# A helical minibinder for the mitochondrial 10 kDa chaperonin

This site on the mitochondrial 10 kDa chaperonin poses a problem of mixed chemistry. Much of it is loop, with leucines, isoleucine and prolines scattered among hydroxyls, charges and exposed backbone. A binder has to cover the greasy groups while replacing the hydrogen bonds that their polar neighbours would otherwise make with water. All structures and binding effects described here were computed, and none was measured.

Target sequence: MMKRLIPTFNRILVQRVIQPAKTESGILLPEKSSKLNSGKVIAVGPGSRDKDGKLIPVSVKEGDTVLLPEYGGTQVKLGENEYHLFRDEDVLGTLHED

Starting binder, 90 residues: GLSLLREYMNHIMRAARRRRHRRYYRKRIPEFEEELEELLERIREARRQGGHSRRRRELLRREDREVREMLREFRAFKREWMREMAREEQ

Structure prediction before any mutation:
Amino acid sequence: MMKRLIPTFNRILVQRVIQPAKTESGILLPEKSSKLNSGKVIAVGPGSRDKDGKLIPVSVKEGDTVLLPEYGGTQVKLGENEYHLFRDEDVLGTLHED
Amino acid sequence: GLSLLREYMNHIMRAARRRRHRRYYRKRIPEFEEELEELLERIREARRQGGHSRRRRELLRREDREVREMLREFRAFKREWMREMAREEQ
């Protein structure tokens, strides 16, 4: 039986993507750069409400690839998979490949 | 790859302008400069070793150029950022 976690408030559920630690020619990146953390957004919360009760949705959507800080987030294991919960505002940015 | 590293560099340069992030980036900016310098040296060392296919030699040359450009851009940013930090602390 597979469980599905739906984040609350402005949280997002991400699955870390193991970054290639090499350039196209095979040169290893320096240790901190080789630990560039990215993740795929699996689920998003509904957002947060302002003092008037207006819903402010999260800034990312399911399927986005995001750059994550080196620390933070809450590790969550669902079945055999590891995920992380982050707050929307803690995400460093979205990543795009053209 | 280097395209992701460039996006990360651009993120650092944007995020460091925000006042709430200054303490973190005071340390991170010099570290990232050193990481770029180390990467460039690794590329140059590989180029010196020889024995590479034509494709790998071409990739190494392009990567050398790309990292040099990234380092030039980042150093210019760092100089301006450090100048601004010094003004605000006095």

In the starting model, binder helices 2 and 3 lay against the target loop running from T23 to P30, while helix 1 reached target L67 and L92. Each candidate was made from the best design so far and compared with it.

## The helix 1 surface and the target's T23–P30 loop

The first candidate carried R14L, replacing a helix 1 arginine that had no lasting contact with the target. It showed no change in predicted affinity. The leucine found no partner either, and the starting design was retained.

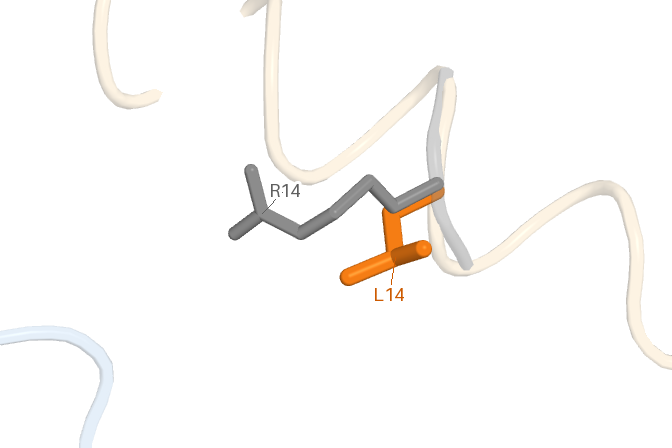
R14L, with the old binder overlaid on the new pose and no target residue near enough to draw; close-ups show old side chains in gray, new ones in orange and target residues in blue. Throughout, dashed lines are the polar contacts of just the one model drawn; only those that persist from model to model count as bonds in the text.

E63Y replaced a helix 3 glutamate that lay against target T23 and S25, hydrogen bonding to both and to the backbone of E24 and S25. The modelled grip was looser than before. No reliable pose emerged, but a bulky phenol probably could not reproduce the carboxylate's cluster of hydrogen bonds.

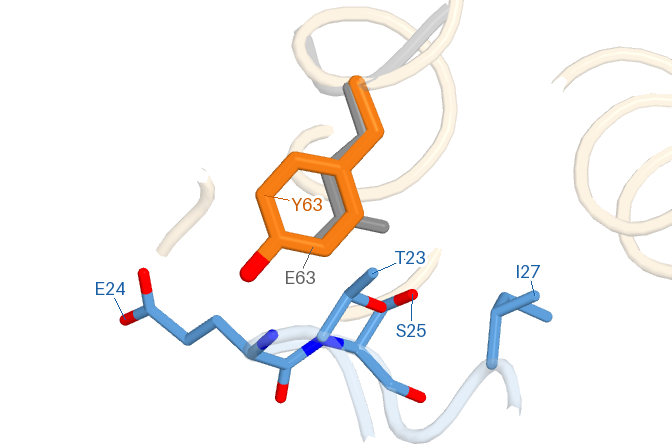
E63Y overlaid on the earlier pose, beside target T23, E24, S25 and I27.

E63L put leucine into the same network around target T23 to S25. The computed verdict was a loss. The binder's placement was uncertain, though a side chain unable to hydrogen bond would presumably leave the loop's donors unsatisfied. Glutamate stayed.

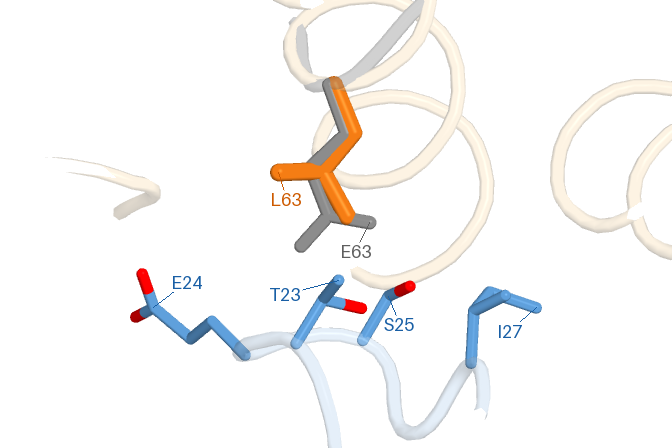
E63L overlaid on the earlier pose, beside target T23, E24, S25 and I27.

H21F+E63D shortened that loop-binding glutamate and replaced a helix 2 histidine that had no regular target partner. This candidate was expected to bind about as well as the best design so far, and was set aside. Neither new residue could be placed with confidence, so both swaps may have been harmless, or their effects may have cancelled.

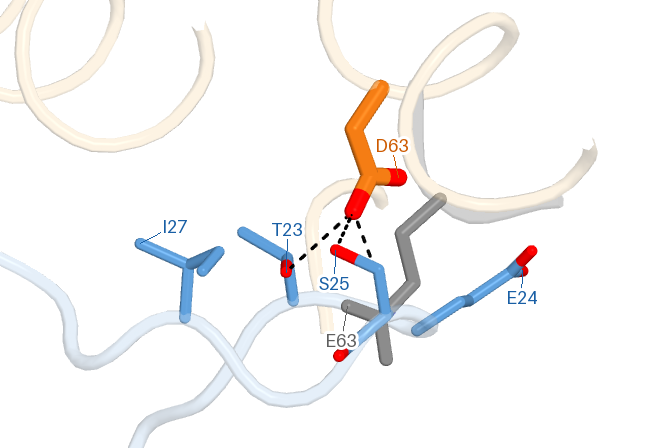
E63D with target T23, E24, S25 and I27.

E35N altered a helix 2 glutamate that rested on target P30 and hydrogen bonded to S33. Predicted affinity was essentially unchanged, and the swap was not kept. There was no dependable pose, but the glutamate's charge and length seemed dispensable here.

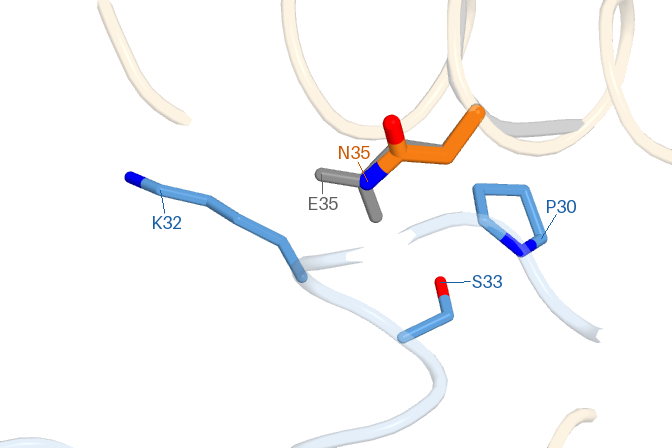
E35N overlaid on the earlier pose, near target P30, K32 and S33.

L59H exchanged a helix 3 leucine lying against target E24 and S25. The modelled grip was neither tighter nor looser, so leucine stayed. The histidine's contacts could not be established, although such polar neighbours may have little preference for a hydrocarbon.

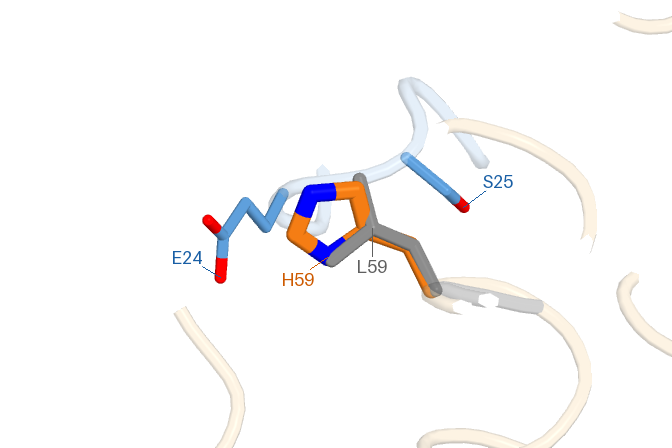
L59H overlaid on the earlier pose, beside target E24 and S25.

I43V trimmed a helix 2 residue that touched target I27. The computed verdict was neutral, and isoleucine was retained. Valine still reached I27, which probably preserved the useful hydrophobic contact, although binder E38 came away from target P30.

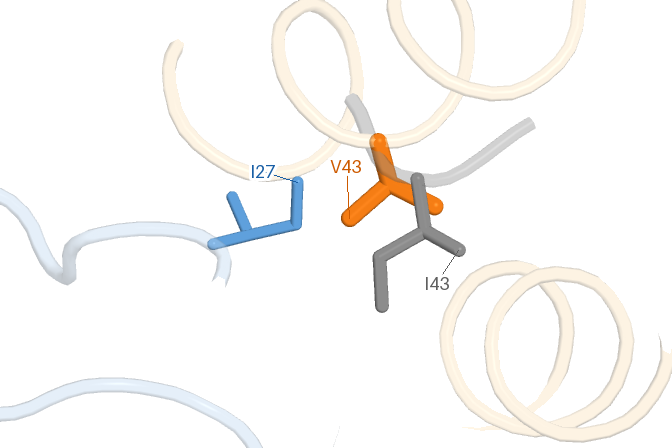
I43V beside target I27.

## Around target L67–G72 and L92, and across to the loop

E7D+R55K changed a helix 1 glutamate with no persistent contact and a helix 3 arginine that only grazed target E24. The pair was expected to bind as well as the best design so far, and was not carried forward. Neither new residue engaged the target consistently, and both kept their charge, which may be why so little happened.

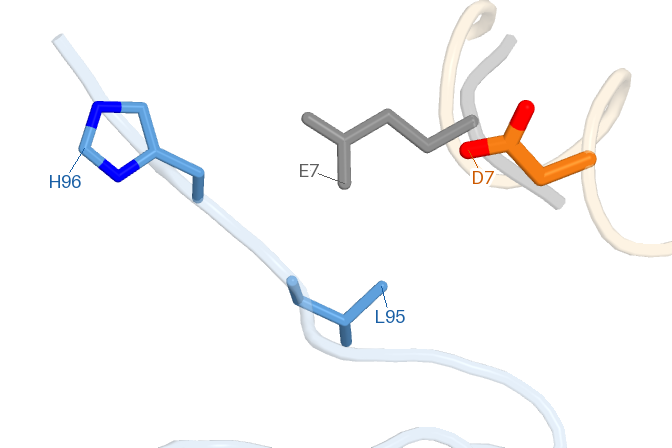
E7D near target L95 and H96.

E7M+H11R replaced the same free glutamate along with a helix 1 histidine that leaned on target L92. There was no appreciable change in predicted affinity. With no trustworthy pose, the contacts offered no explanation, and the starting design remained in place.

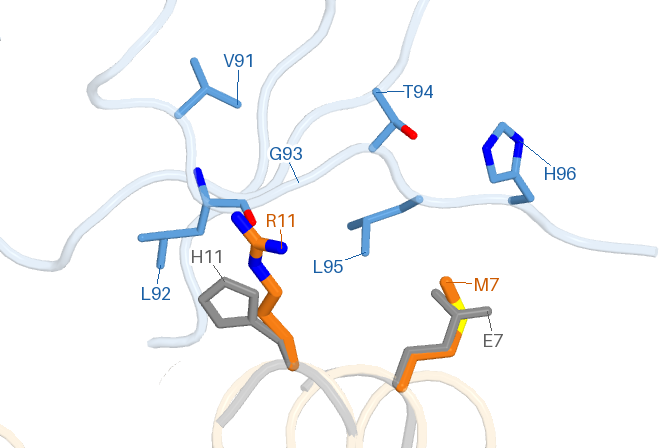
E7M+H11R overlaid on the earlier pose, alongside target V91 through H96.

H11S+H21F shrank the histidine on target L92 and put phenylalanine at the unengaged position 21. The modelled grip was tighter, and this became the best design so far. Binder S11 touched target L67, while F21 settled against target P69, Y71, G72 and D90. Binder R14 and A15 now met target L92, and binder Y8 reached target S33, while binder E38 left target P30.

A smaller residue at 11 may have let helix 1 seat closer while the phenyl ring covered the proline and tyrosine. Neither swap was tried alone, so the credit belonged to the pair.

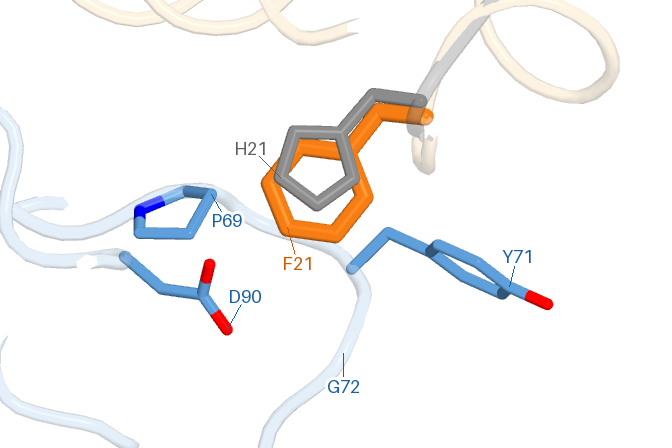
H21F, with the old binder overlaid on the new pose, near target P69, Y71, G72 and D90.

E63D was then made alone on this new background, shortening the glutamate bonded to target T23 to S25. The computed verdict was a loss, so glutamate stayed. The pose was unresolved, but aspartate may have fallen short of the loop. In the earlier neutral pairing, H21F might have offset that cost, or the binder might have sat differently.

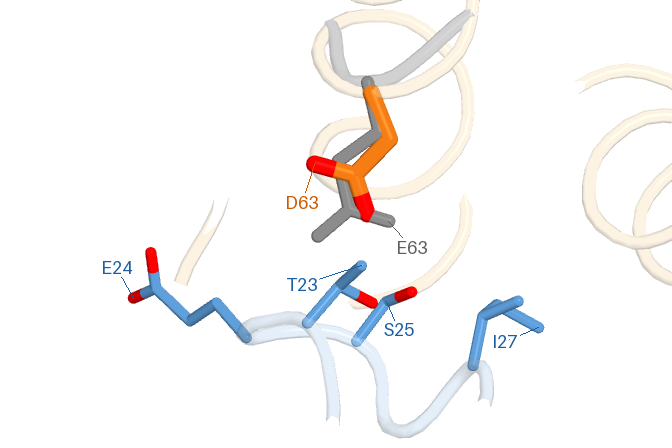
E63D overlaid on the earlier pose, beside target T23, E24, S25 and I27.

## Between target N37 and E70

Y8A removed a helix 1 tyrosine that lay against target S33 and N37 and hydrogen bonded to E70 and the K32 backbone. This candidate was expected to bind far more tightly than the best design so far, and took its place. Alanine merely brushed target N37, but binder E7 gained a hydrogen bond to target S38, and binder S11 reached target N37 and bonded to the L68 backbone. Binder R28 was no longer close to the like charge of target K32, although binder R18 lost a salt bridge to target D90.

For all its contacts, the tyrosine had probably acted as a wedge, holding its neighbours away from their partners.

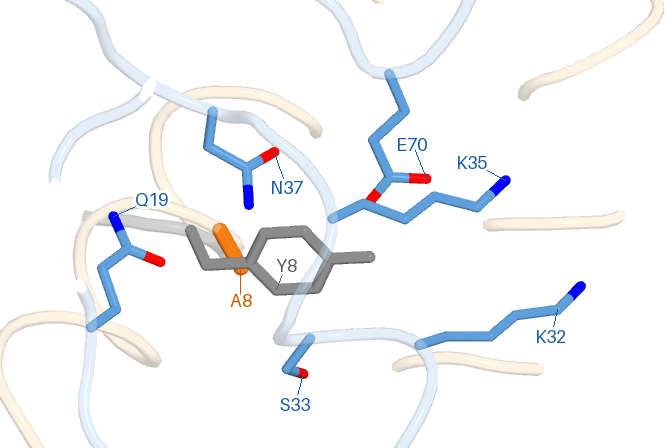
Y8A among target Q19, K32, S33, K35, N37 and E70.

L4D+F32M changed a helix 1 leucine resting on target Q19 and L29, and a helix 2 phenylalanine that skimmed target S33. The result was a large loss in predicted affinity, and the pair was dropped. No pose was reliable. Burying a carboxylate beside target L29 could have been costly, as could losing the ring's support within the binder, but the effects could not be separated.

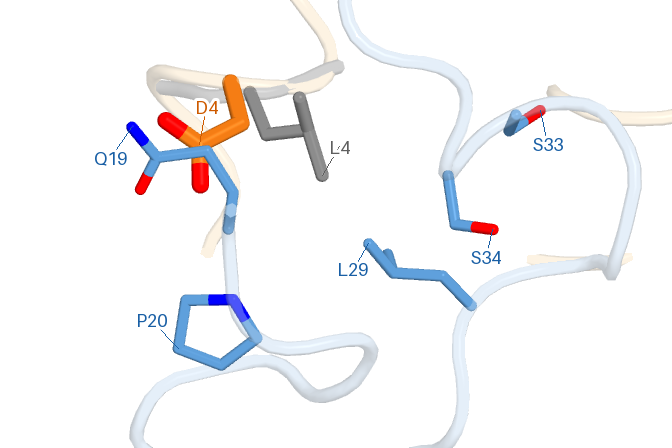
L4D with target Q19, P20, L29, S33 and S34.

Y25R replaced a helix 2 tyrosine that hydrogen bonded to the backbone of target E70. The modelled grip was far looser, so tyrosine stayed. The arginine could not be located with confidence. It can donate hydrogen bonds too, so the loss suggested a need for the rigid, uncharged ring that positioned the hydroxyl.

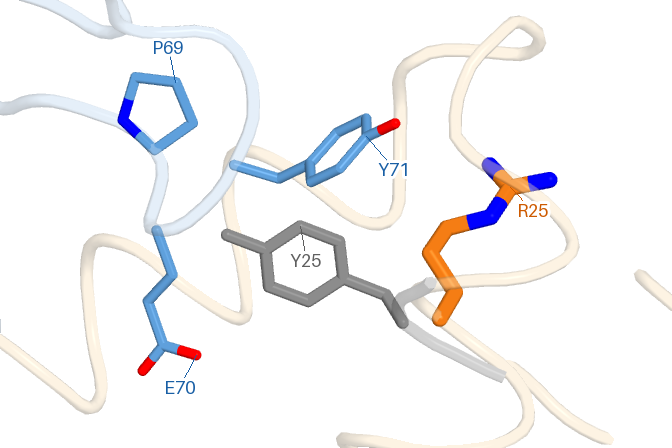
Y25R overlaid on the earlier pose, beside target P69, E70 and Y71.

## The target's Q19–K32 segment and its neighbours

E7R+R56H altered the helix 1 glutamate, which by now touched target N37 and S38 and bonded to Q19 and S38, and a helix 3 arginine bonded to the target S25 backbone. The pair was expected to bind less tightly than the best design so far, and was discarded.

Binder R7 still bonded to target S38 and touched L95, but no longer met Q19 or N37. Binder H56 kept the backbone bond and lay against target S25, and binder R18 regained its salt bridge to target D90. The contacts lost at position 7 were a plausible cause, though neither swap was isolated.

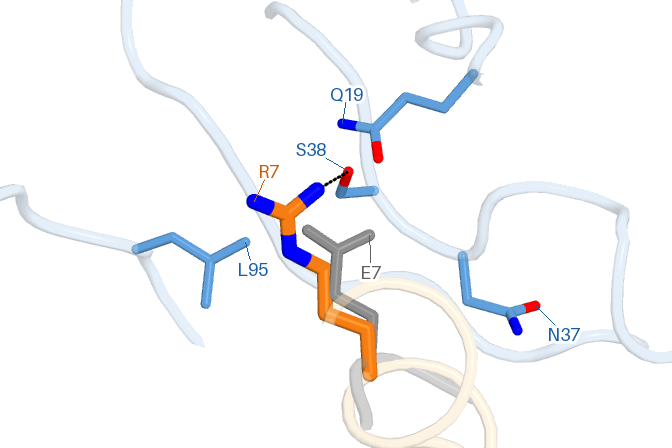
E7R with target Q19, N37, S38 and L95.

E31D+E63H changed a helix 2 glutamate salt-bridged to target K32, together with the glutamate holding target T23 to S25. Predicted affinity fell, and both glutamates were kept. Binder D31 hardly reached target K32. Binder H63 touched target T23 and bonded to S25, but lacked the backbone hydrogen bonds. Either deficit could have outweighed a new bond from binder R28 to the target K32 backbone.

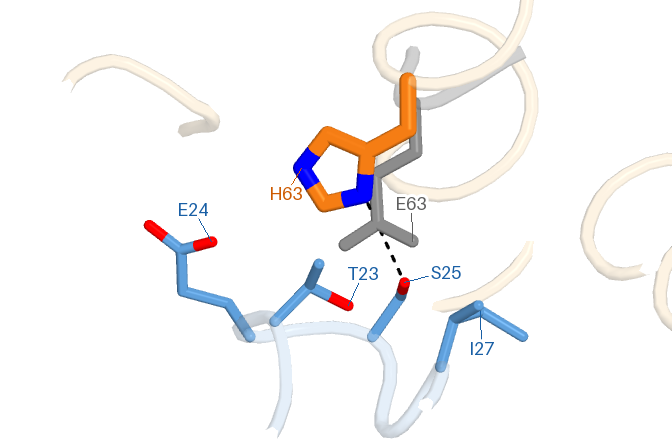
E63H with target T23, E24, S25 and I27.

L4Q put a neutral amide in place of the leucine on target Q19 and L29. The computed verdict was a gain, and the swap was adopted. Glutamine stayed against target Q19 and left L29, while binder E35 picked up a contact with target K32. An amide may suit this partly polar spot, but the contacts did not clearly explain the gain.

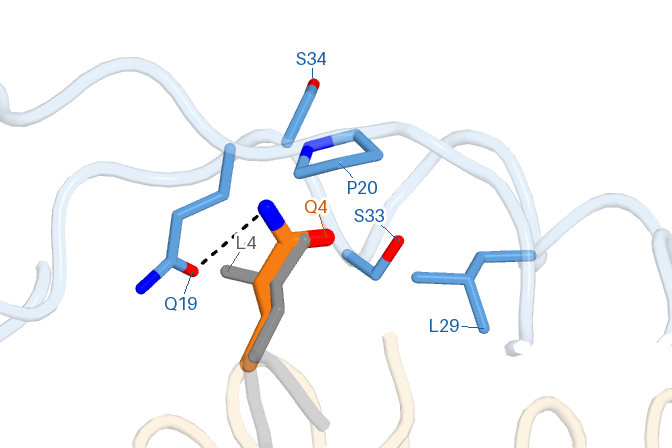
L4Q with target Q19, P20, L29, S33 and S34.

## The whole interface

The best design overall carried L4Q+Y8A+H11S+H21F. It was predicted to bind far better than the start, and its interface was modelled with confidence.

Final sequence: GLSQLREAMNSIMRAARRRRFRRYYRKRIPEFEEELEELLERIREARRQGGHSRRRRELLRREDREVREMLREFRAFKREWMREMAREEQ

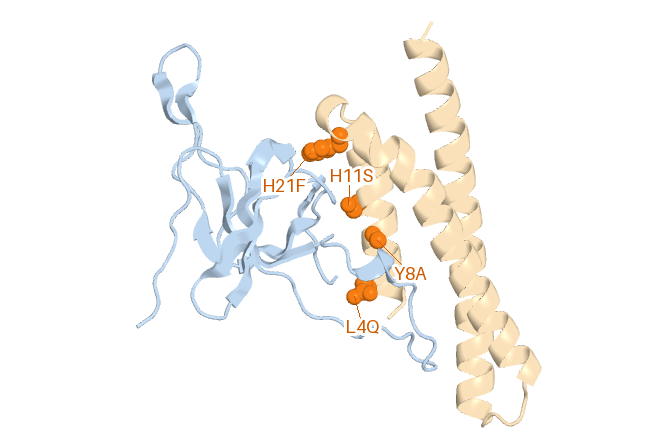
The final complex, with the target in pale blue, the binder in pale orange and side chains that differ from the start as orange spheres.

Along the target's T23–P30 loop, the predictions favor glutamate at binder position 63, where it reaches both hydroxyls and backbone. Tyrosine, leucine and aspartate each weakened predicted binding as single swaps. Binder L39, I43 and L60 cover the loop's hydrophobic residues, R42 bonds to its backbone, and E31 pairs with target K32. Binder positions 35, 43 and 59 tolerated the swaps tried on the starting design.

On helix 1, the predictions favor small residues at 8 and 11, apparently so that the helix can approach target N37, L67 and L92, along with glutamate at 7 and glutamine at 4. On helix 2, they favor aromatics facing target P69 to Y71: binder F21, paired with S11, and Y25. The things to avoid are a bulky tyrosine at 8 and arginine at 25 and, less certainly because they came in pairs, aspartate at 4 or 31 and charge reversal at 7.